# Tuning a nanobody against a Prevotellaceae acyltransferase

The target is an acyltransferase from Prevotellaceae: MNPILIIGDDCQFGAFTHITCSNKIVIKNHCLLGKWVTISDNNHGNTDLDSLLIHPIEREITSKGSITIEEDVWIGDKVTILSNVVIGKGTVIAANSVVTKSVPPYSVVAGNPAQIIKRRKK

The starting nanobody, numbered sequentially rather than by an antibody scheme, is: DVQLVESGGGLVQPGGSLRLSCAYSGSISSIAYMDWYRQAPGKERELVAGIYVGDLVYADSTNYADSVKGRFTISRDSAKNTVYLQMNSLKPEDTAVYYCNAEPEYDPSFPDYWGQGTQVTVSS

The predicted pose of the binder on its target:
Amino acid sequence: MNPILIIGDDCQFGAFTHITCSNKIVIKNHCLLGKWVTISDNNHGNTDLDSLLIHPIEREITSKGSITIEEDVWIGDKVTILSNVVIGKGTVIAANSVVTKSVPPYSVVAGNPAQIIKRRKK
Amino acid sequence: DVQLVESGGGLVQPGGSLRLSCAYSGSISSIAYMDWYRQAPGKERELVAGIYVGDLVYADSTNYADSVKGRFTISRDSAKNTVYLQMNSLKPEDTAVYYCNAEPEYDPSFPDYWGQGTQVTVSS
Repeated sequence: MNPILIIGDDCQFGAFTHITCSNKIVIKNHCLLGKWVTISDNNHGNTDLDSLLIHPIEREITSKGSITIEEDVWIGDKVTILSNVVIGKGTVIAANSVVTKSVPPYSVVAGNPAQIIKRRKK
Repeated sequence: DVQLVESGGGLVQPGGSLRLSCAYSGSISSIAYMDWYRQAPGKERELVAGIYVGDLVYADSTNYADSVKGRFTISRDSAKNTVYLQMNSLKPEDTAVYYCNAEPEYDPSFPDYWGQGTQVTVSS
């Protein structure tokens, strides 16, 4: 793969935040990311039964899909964002959350795996 | 305009189950969430569960009030334009009028749409 990392205007990243890109990661404008955030579109492959027989470091690095963080997203400290995720515009990811699925716009999510805990109402 | 018709309410004993249905029709392309709300006598209307039905990239994202997590499940059948609320392990405090709500894409110029409500009564 030829990795693609795109970071839009006016984004801020806290200390020790890591982005590991082997596929495609897009962070659109006006996002705020806290400290110790991990964004990774890849890992050491499947956890199917046959793969369990292979030393982790010997497994091929794979990606389940890209990561897109839409505009105006606020990501708290110590959040992990995994592959094949779109985080909708204006969403807040609470600290210490692990995001494993796409999140609709204007949501507040928390936990591991992250769940919607509230939505912006009109 | 969006039209919503609830069904499936009724009287049930504590520990019992009910499945509510909400059929939606009309100008549905702008709808982001289909929700269930409830209102007990003398109380404010509260969100019970929601399911995202807008942009397919977010499809089937759900959320629940803390009081119903693990007992209630919201789901949809897009072929029938219908959302369901499966209510298990019902308690007397679940007694309320349950309303279906269609929440449009985030745009203040579009109103929510409401059904007429269906009564759920949990009593010995």

None of these binders has been made or tested, so every structure and outcome is a prediction.

## Trial 1: Y33G and Y58W

Binder Y33, in CDR1, rests against target P104 and R119. Binder Y58, in CDR2, lies on a patch formed by target V86, G88, S102, V103, P104 and P105. What happens when Y33G removes one ring and Y58W enlarges the other?

Result: The variant is expected to be a much weaker binder, and the starting design stays. No reliable pose emerges. Lost packing at 33, crowding at 58 or both could be responsible.

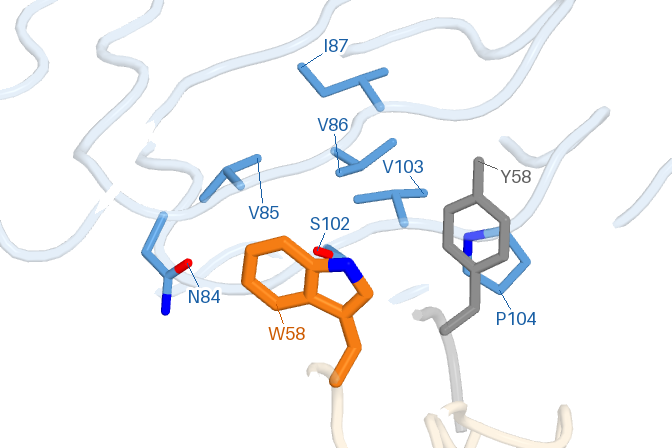
Y58W overlaid on the earlier pose, with the old side chain gray, the new one orange and target residues, including V86, V103 and P104, blue. The close-ups each come from a single predicted structure, whose polar contacts are dashed; the discussion ignores those that don't recur across predictions.

## Trial 2: Y58R

Can Y58R, on its own, cover the target's V86 and P104 patch with a long, positive side chain?

Result: A much weaker binder is expected, with no dependable placement on the target, so Y58 remains. A flexible, charged chain probably suits these valines and prolines less than a flat ring does.

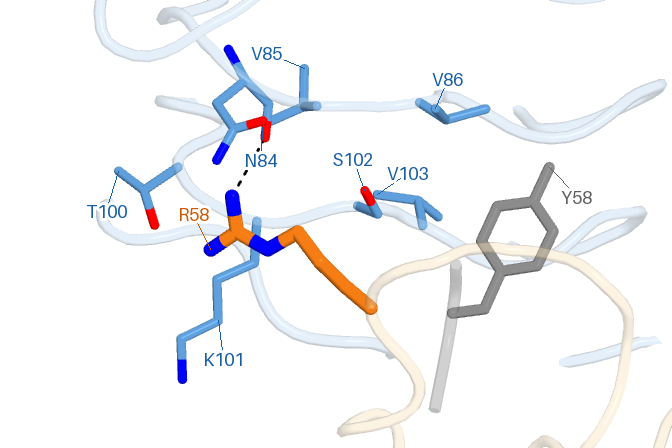
Y58R near target V86, S102 and V103.

## Trial 3: E103M and E105D

In CDR3, binder E103 forms a salt bridge with target R119, while binder E105 has no lasting contact. What follows when E103M removes one charge and E105D shortens the reach of the other?

Result: This is expected to be a stronger binder, and it becomes the best design so far. M103 gives up the salt bridge and lies against target K121 and K122, while D105 makes a backbone hydrogen bond with K122. Binder Y106 also gains packing against target P105 and a hydrogen bond to its backbone. The loop may sit better overall, though neither mutation can be credited alone.

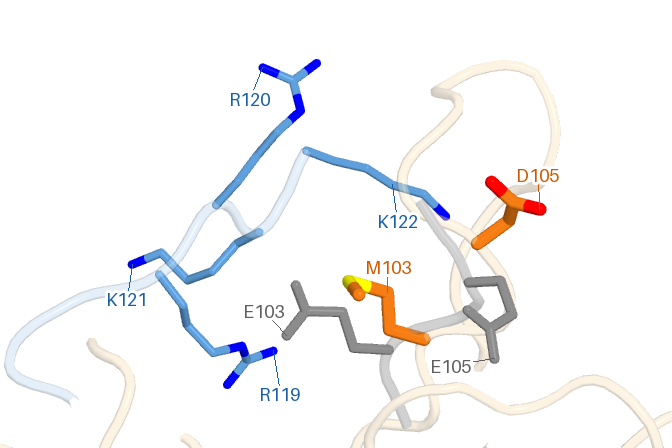
E103M and E105D beside target R119 through K122.

## Trial 4: Y33R and D105Y

Binder Y33 now leans on target R119, and binder D105 has its backbone hydrogen bond with target K122. How do a positive charge from Y33R and a ring from D105Y fare?

Result: The pair is expected to give a much weaker binder and is dropped. The binding geometry is uncertain, but R33 might repel target R119, and the bulky Y105 might disturb CDR3.

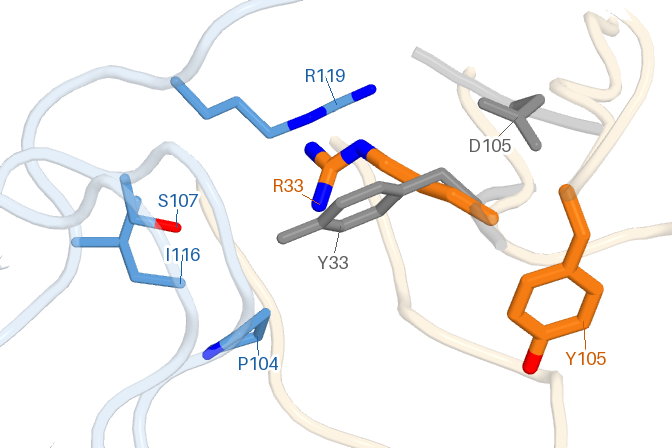
Y33R and D105Y overlaid on the earlier pose, with target P104, I116 and R119.

## Trial 5: Y58F

Binder Y58 still covers the patch around target V86 and P104. Does it matter if Y58F removes only its hydroxyl?

Result: The variant is expected to be a weaker binder, so tyrosine stays. F58 touches the same residues. Elsewhere, binder Y106 loses its contacts with target P105, binder Y33 gains a hydrogen bond to that proline's backbone, and binder L47 and N63 meet target R119. The hydroxyl may help set the nanobody's orientation, though the contacts at 58 do not explain the loss.

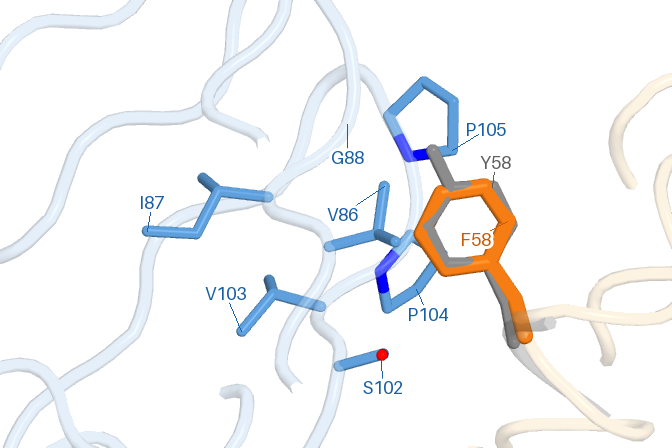
Y58F against target V86, G88 and S102 through P105.

## Trial 6: Y58A

Y58A cuts the ring on that same target patch back to a methyl group. What does a small nonpolar residue do here?

Result: Expected to be a much weaker binder, this variant finds no convincing pose and is set aside. Alanine is probably too small to span the patch.

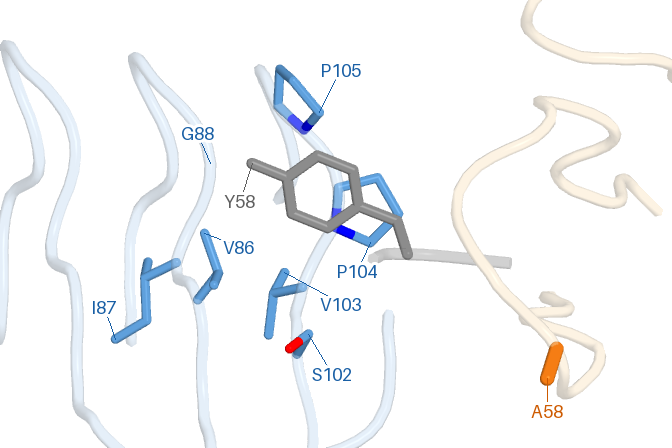
Y58A overlaid on the earlier pose, near target V86, G88 and P104.

## Trial 7: G50S and D107S

Binder G50 only grazes target R119, as binder D107 does target K122. What comes of placing serine at both, with G50S and D107S?

Result: The expectation is a much weaker binder, and neither mutation is kept. With no trustworthy pose, the cause is open. S50 may crowd target R119, or losing D107 may reduce attraction to the target's basic tail.

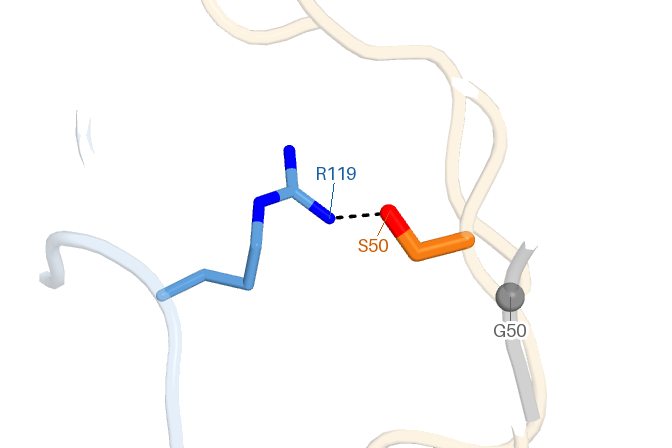
G50S beside target R119.

## Trial 8: Y58E

How does the patch around target V86 and P104 respond when Y58E trades the ring lying on it for a negative charge?

Result: The variant is expected to be a much weaker binder and is discarded. It cannot be placed reliably. Burying a carboxylate against this largely nonpolar surface is likely to be costly.

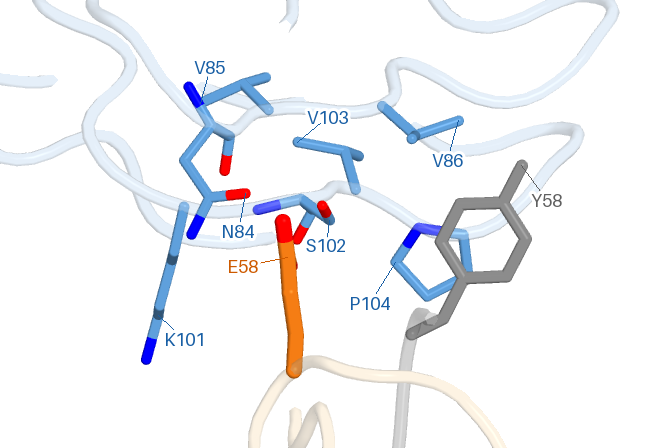
Y58E overlaid on the earlier pose, near target V86, V103 and P104.

## Trial 9: Y33W

Binder Y33 sits against target R119. What does the larger ring system of Y33W do there?

Result: A stronger binder is expected, making this the best design so far. W33 reaches target P104 as well as R119, although binder Y106 stops packing against target R120. The broad indole plausibly bridges proline and arginine better than tyrosine does.

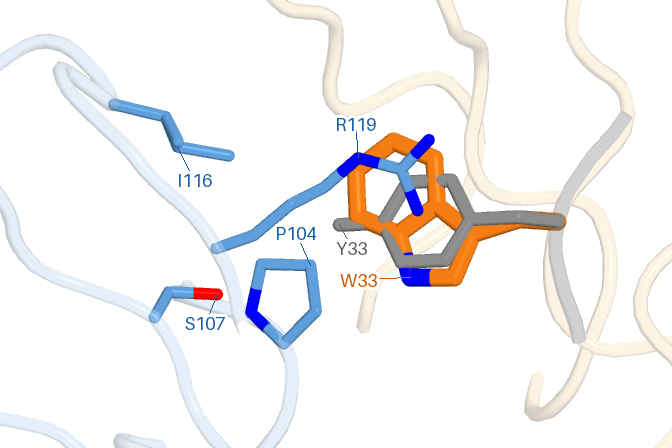
Y33W with target P104, S107, I116 and R119.

## Trial 10: F110A

Binder F110, in CDR3, makes a backbone hydrogen bond with target K122. What is the effect of deleting its ring with F110A?

Result: The variant is expected to be about as strong a binder, and the best design so far retains F110. A110 makes the same backbone bond, suggesting that the ring contributes little.

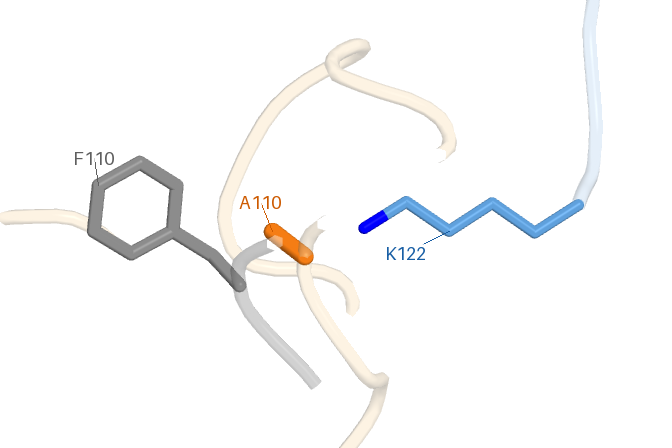
F110A beside target K122.

## Trial 11: D105Q and Y106R

Binder D105 has a backbone hydrogen bond with target K122. Binder Y106 nestles against target P105 and Y106, with hydrogen bonds involving backbone atoms to target P105 and R120. What if D105Q and Y106R make this stretch more positive?

Result: Together they are expected to make a much weaker binder, with no settled pose, and both are dropped. Lost aromatic packing and repulsion from target R119 through K122 are plausible causes.

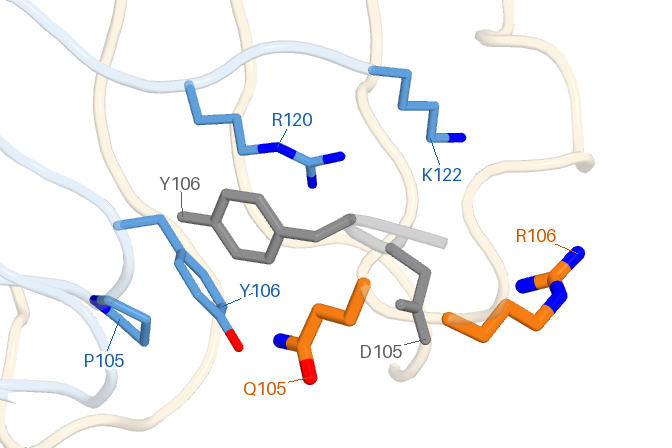
D105Q and Y106R overlaid on the earlier pose, with target P105, Y106, R120 and K122.

## Trial 12: D35K and P108L

Binder D35 forms a salt bridge with target R119, and binder P108 brushes target K122. How does the charge reversal D35K fare alongside P108L?

Result: A much weaker binder is expected, so neither is carried forward. No clear pose forms. K35 probably turns attraction to R119 into repulsion, though losing the proline could also loosen CDR3.

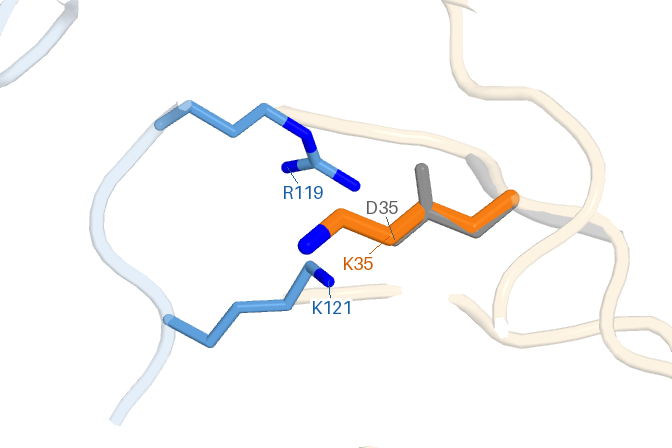
D35K overlaid on the earlier pose, near target R119 and K121.

## Trial 13: Y58H, P104A and Y106S

Binder Y58 covers the target's V86 patch, binder P104 lightly touches target K122, and binder Y106 engages target P105, Y106 and R120. What happens when Y58H, P104A and Y106S shrink all three?

Result: This combination is expected to be a much weaker binder and is left behind. Its placement is uncertain. Reduced packing at two aromatic sites may be the cause, but the three effects cannot be separated.

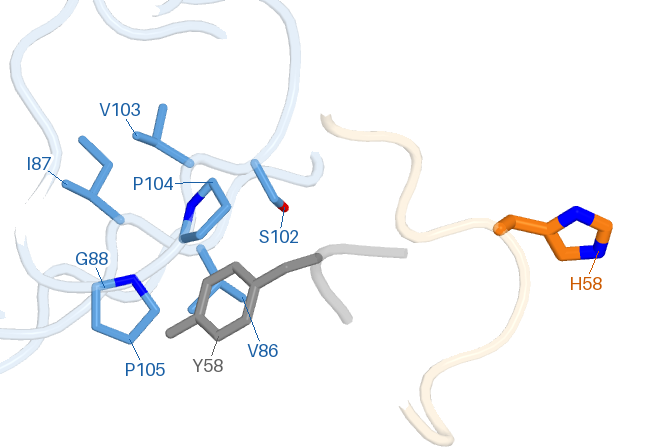
Y58H overlaid on the earlier pose, near target V86, P104 and P105.

## Trial 14: Y52F, Y58L and P111E

Binder Y52 rests on target P104 and P105, which binder Y58 also covers as part of its patch. Binder P111 skims target K122. Where do Y52F, Y58L and P111E lead?

Result: The variant is expected to be a much weaker binder, lacks a credible pose and is not kept. Losing Y58 could be enough, given the single mutations there, but the other two may contribute.

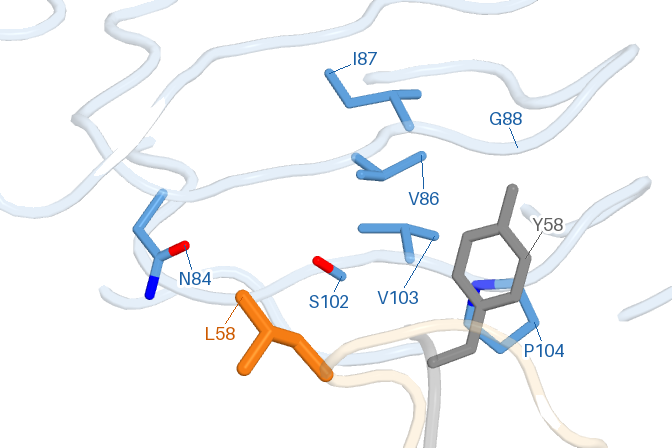
Y58L overlaid on the earlier pose, near target V86, V103 and P104.

## Trial 15: A32L, G54A and L56P

Binder A32, in CDR1, and G54 and L56, in CDR2, make no sustained contact with the target. What do A32L, G54A and L56P do?

Result: This is expected to be a stronger binder, and all three are kept. None of the new residues holds a target contact, although binder Y106 regains its packing against target R120. The contacts explain little here. Alanine and proline may stiffen CDR2 in a useful shape.

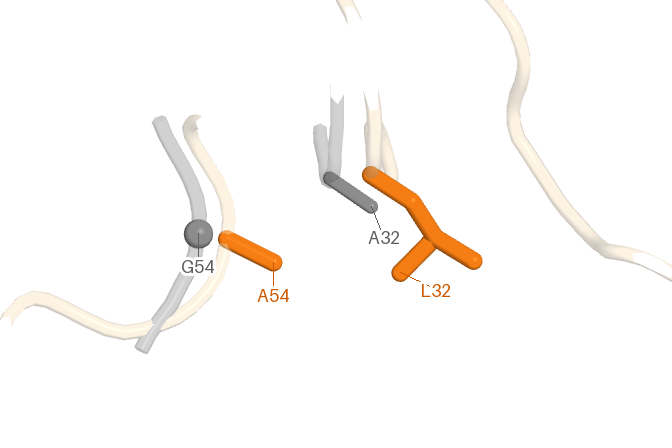
A32L and G54A, with no target residue close enough to be drawn.

## What this target wants from a binder

The best design overall carries A32L, Y33W, G54A, L56P, E103M and E105D, and is expected to be a much stronger binder than the start, with a confidently predicted interface.

Its sequence is: DVQLVESGGGLVQPGGSLRLSCAYSGSISSILWMDWYRQAPGKERELVAGIYVADPVYADSTNYADSVKGRFTISRDSAKNTVYLQMNSLKPEDTAVYYCNAMPDYDPSFPDYWGQGTQVTVSS

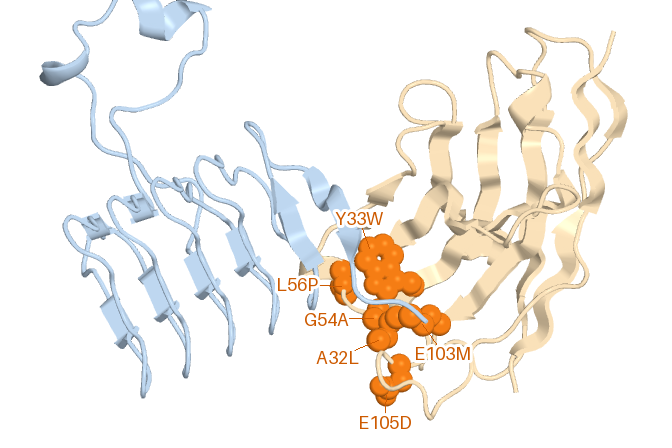
The whole final complex, with the target pale blue, the binder pale orange and side chains that differ from the start as orange spheres.

The predictions favor aromatic rings over the target's valines and prolines. At binder position 58, tyrosine beats every replacement tried, even phenylalanine. At 33, tryptophan is preferred, spanning target P104 and R119. Binder Y52 and Y106 add contacts around target P105, though neither is mutated alone.

Along the target's basic tail, the predictions favor a mix of acidic residues, packing and backbone hydrogen bonds. Binder D35 pairs with target R119, and binder D112 with target K122. That lysine also lies against binder M103 and makes backbone hydrogen bonds with binder D105, D107 and F110, whose ring appears dispensable. Not every salt bridge needs preserving, and loop residues outside the interface can matter too.

The predictions argue most directly against small or charged residues at binder position 58. Less directly, because those mutations come in groups, they argue against removing the binder's rings at 33 and 106, or adding positive charge opposite target R119 through K122.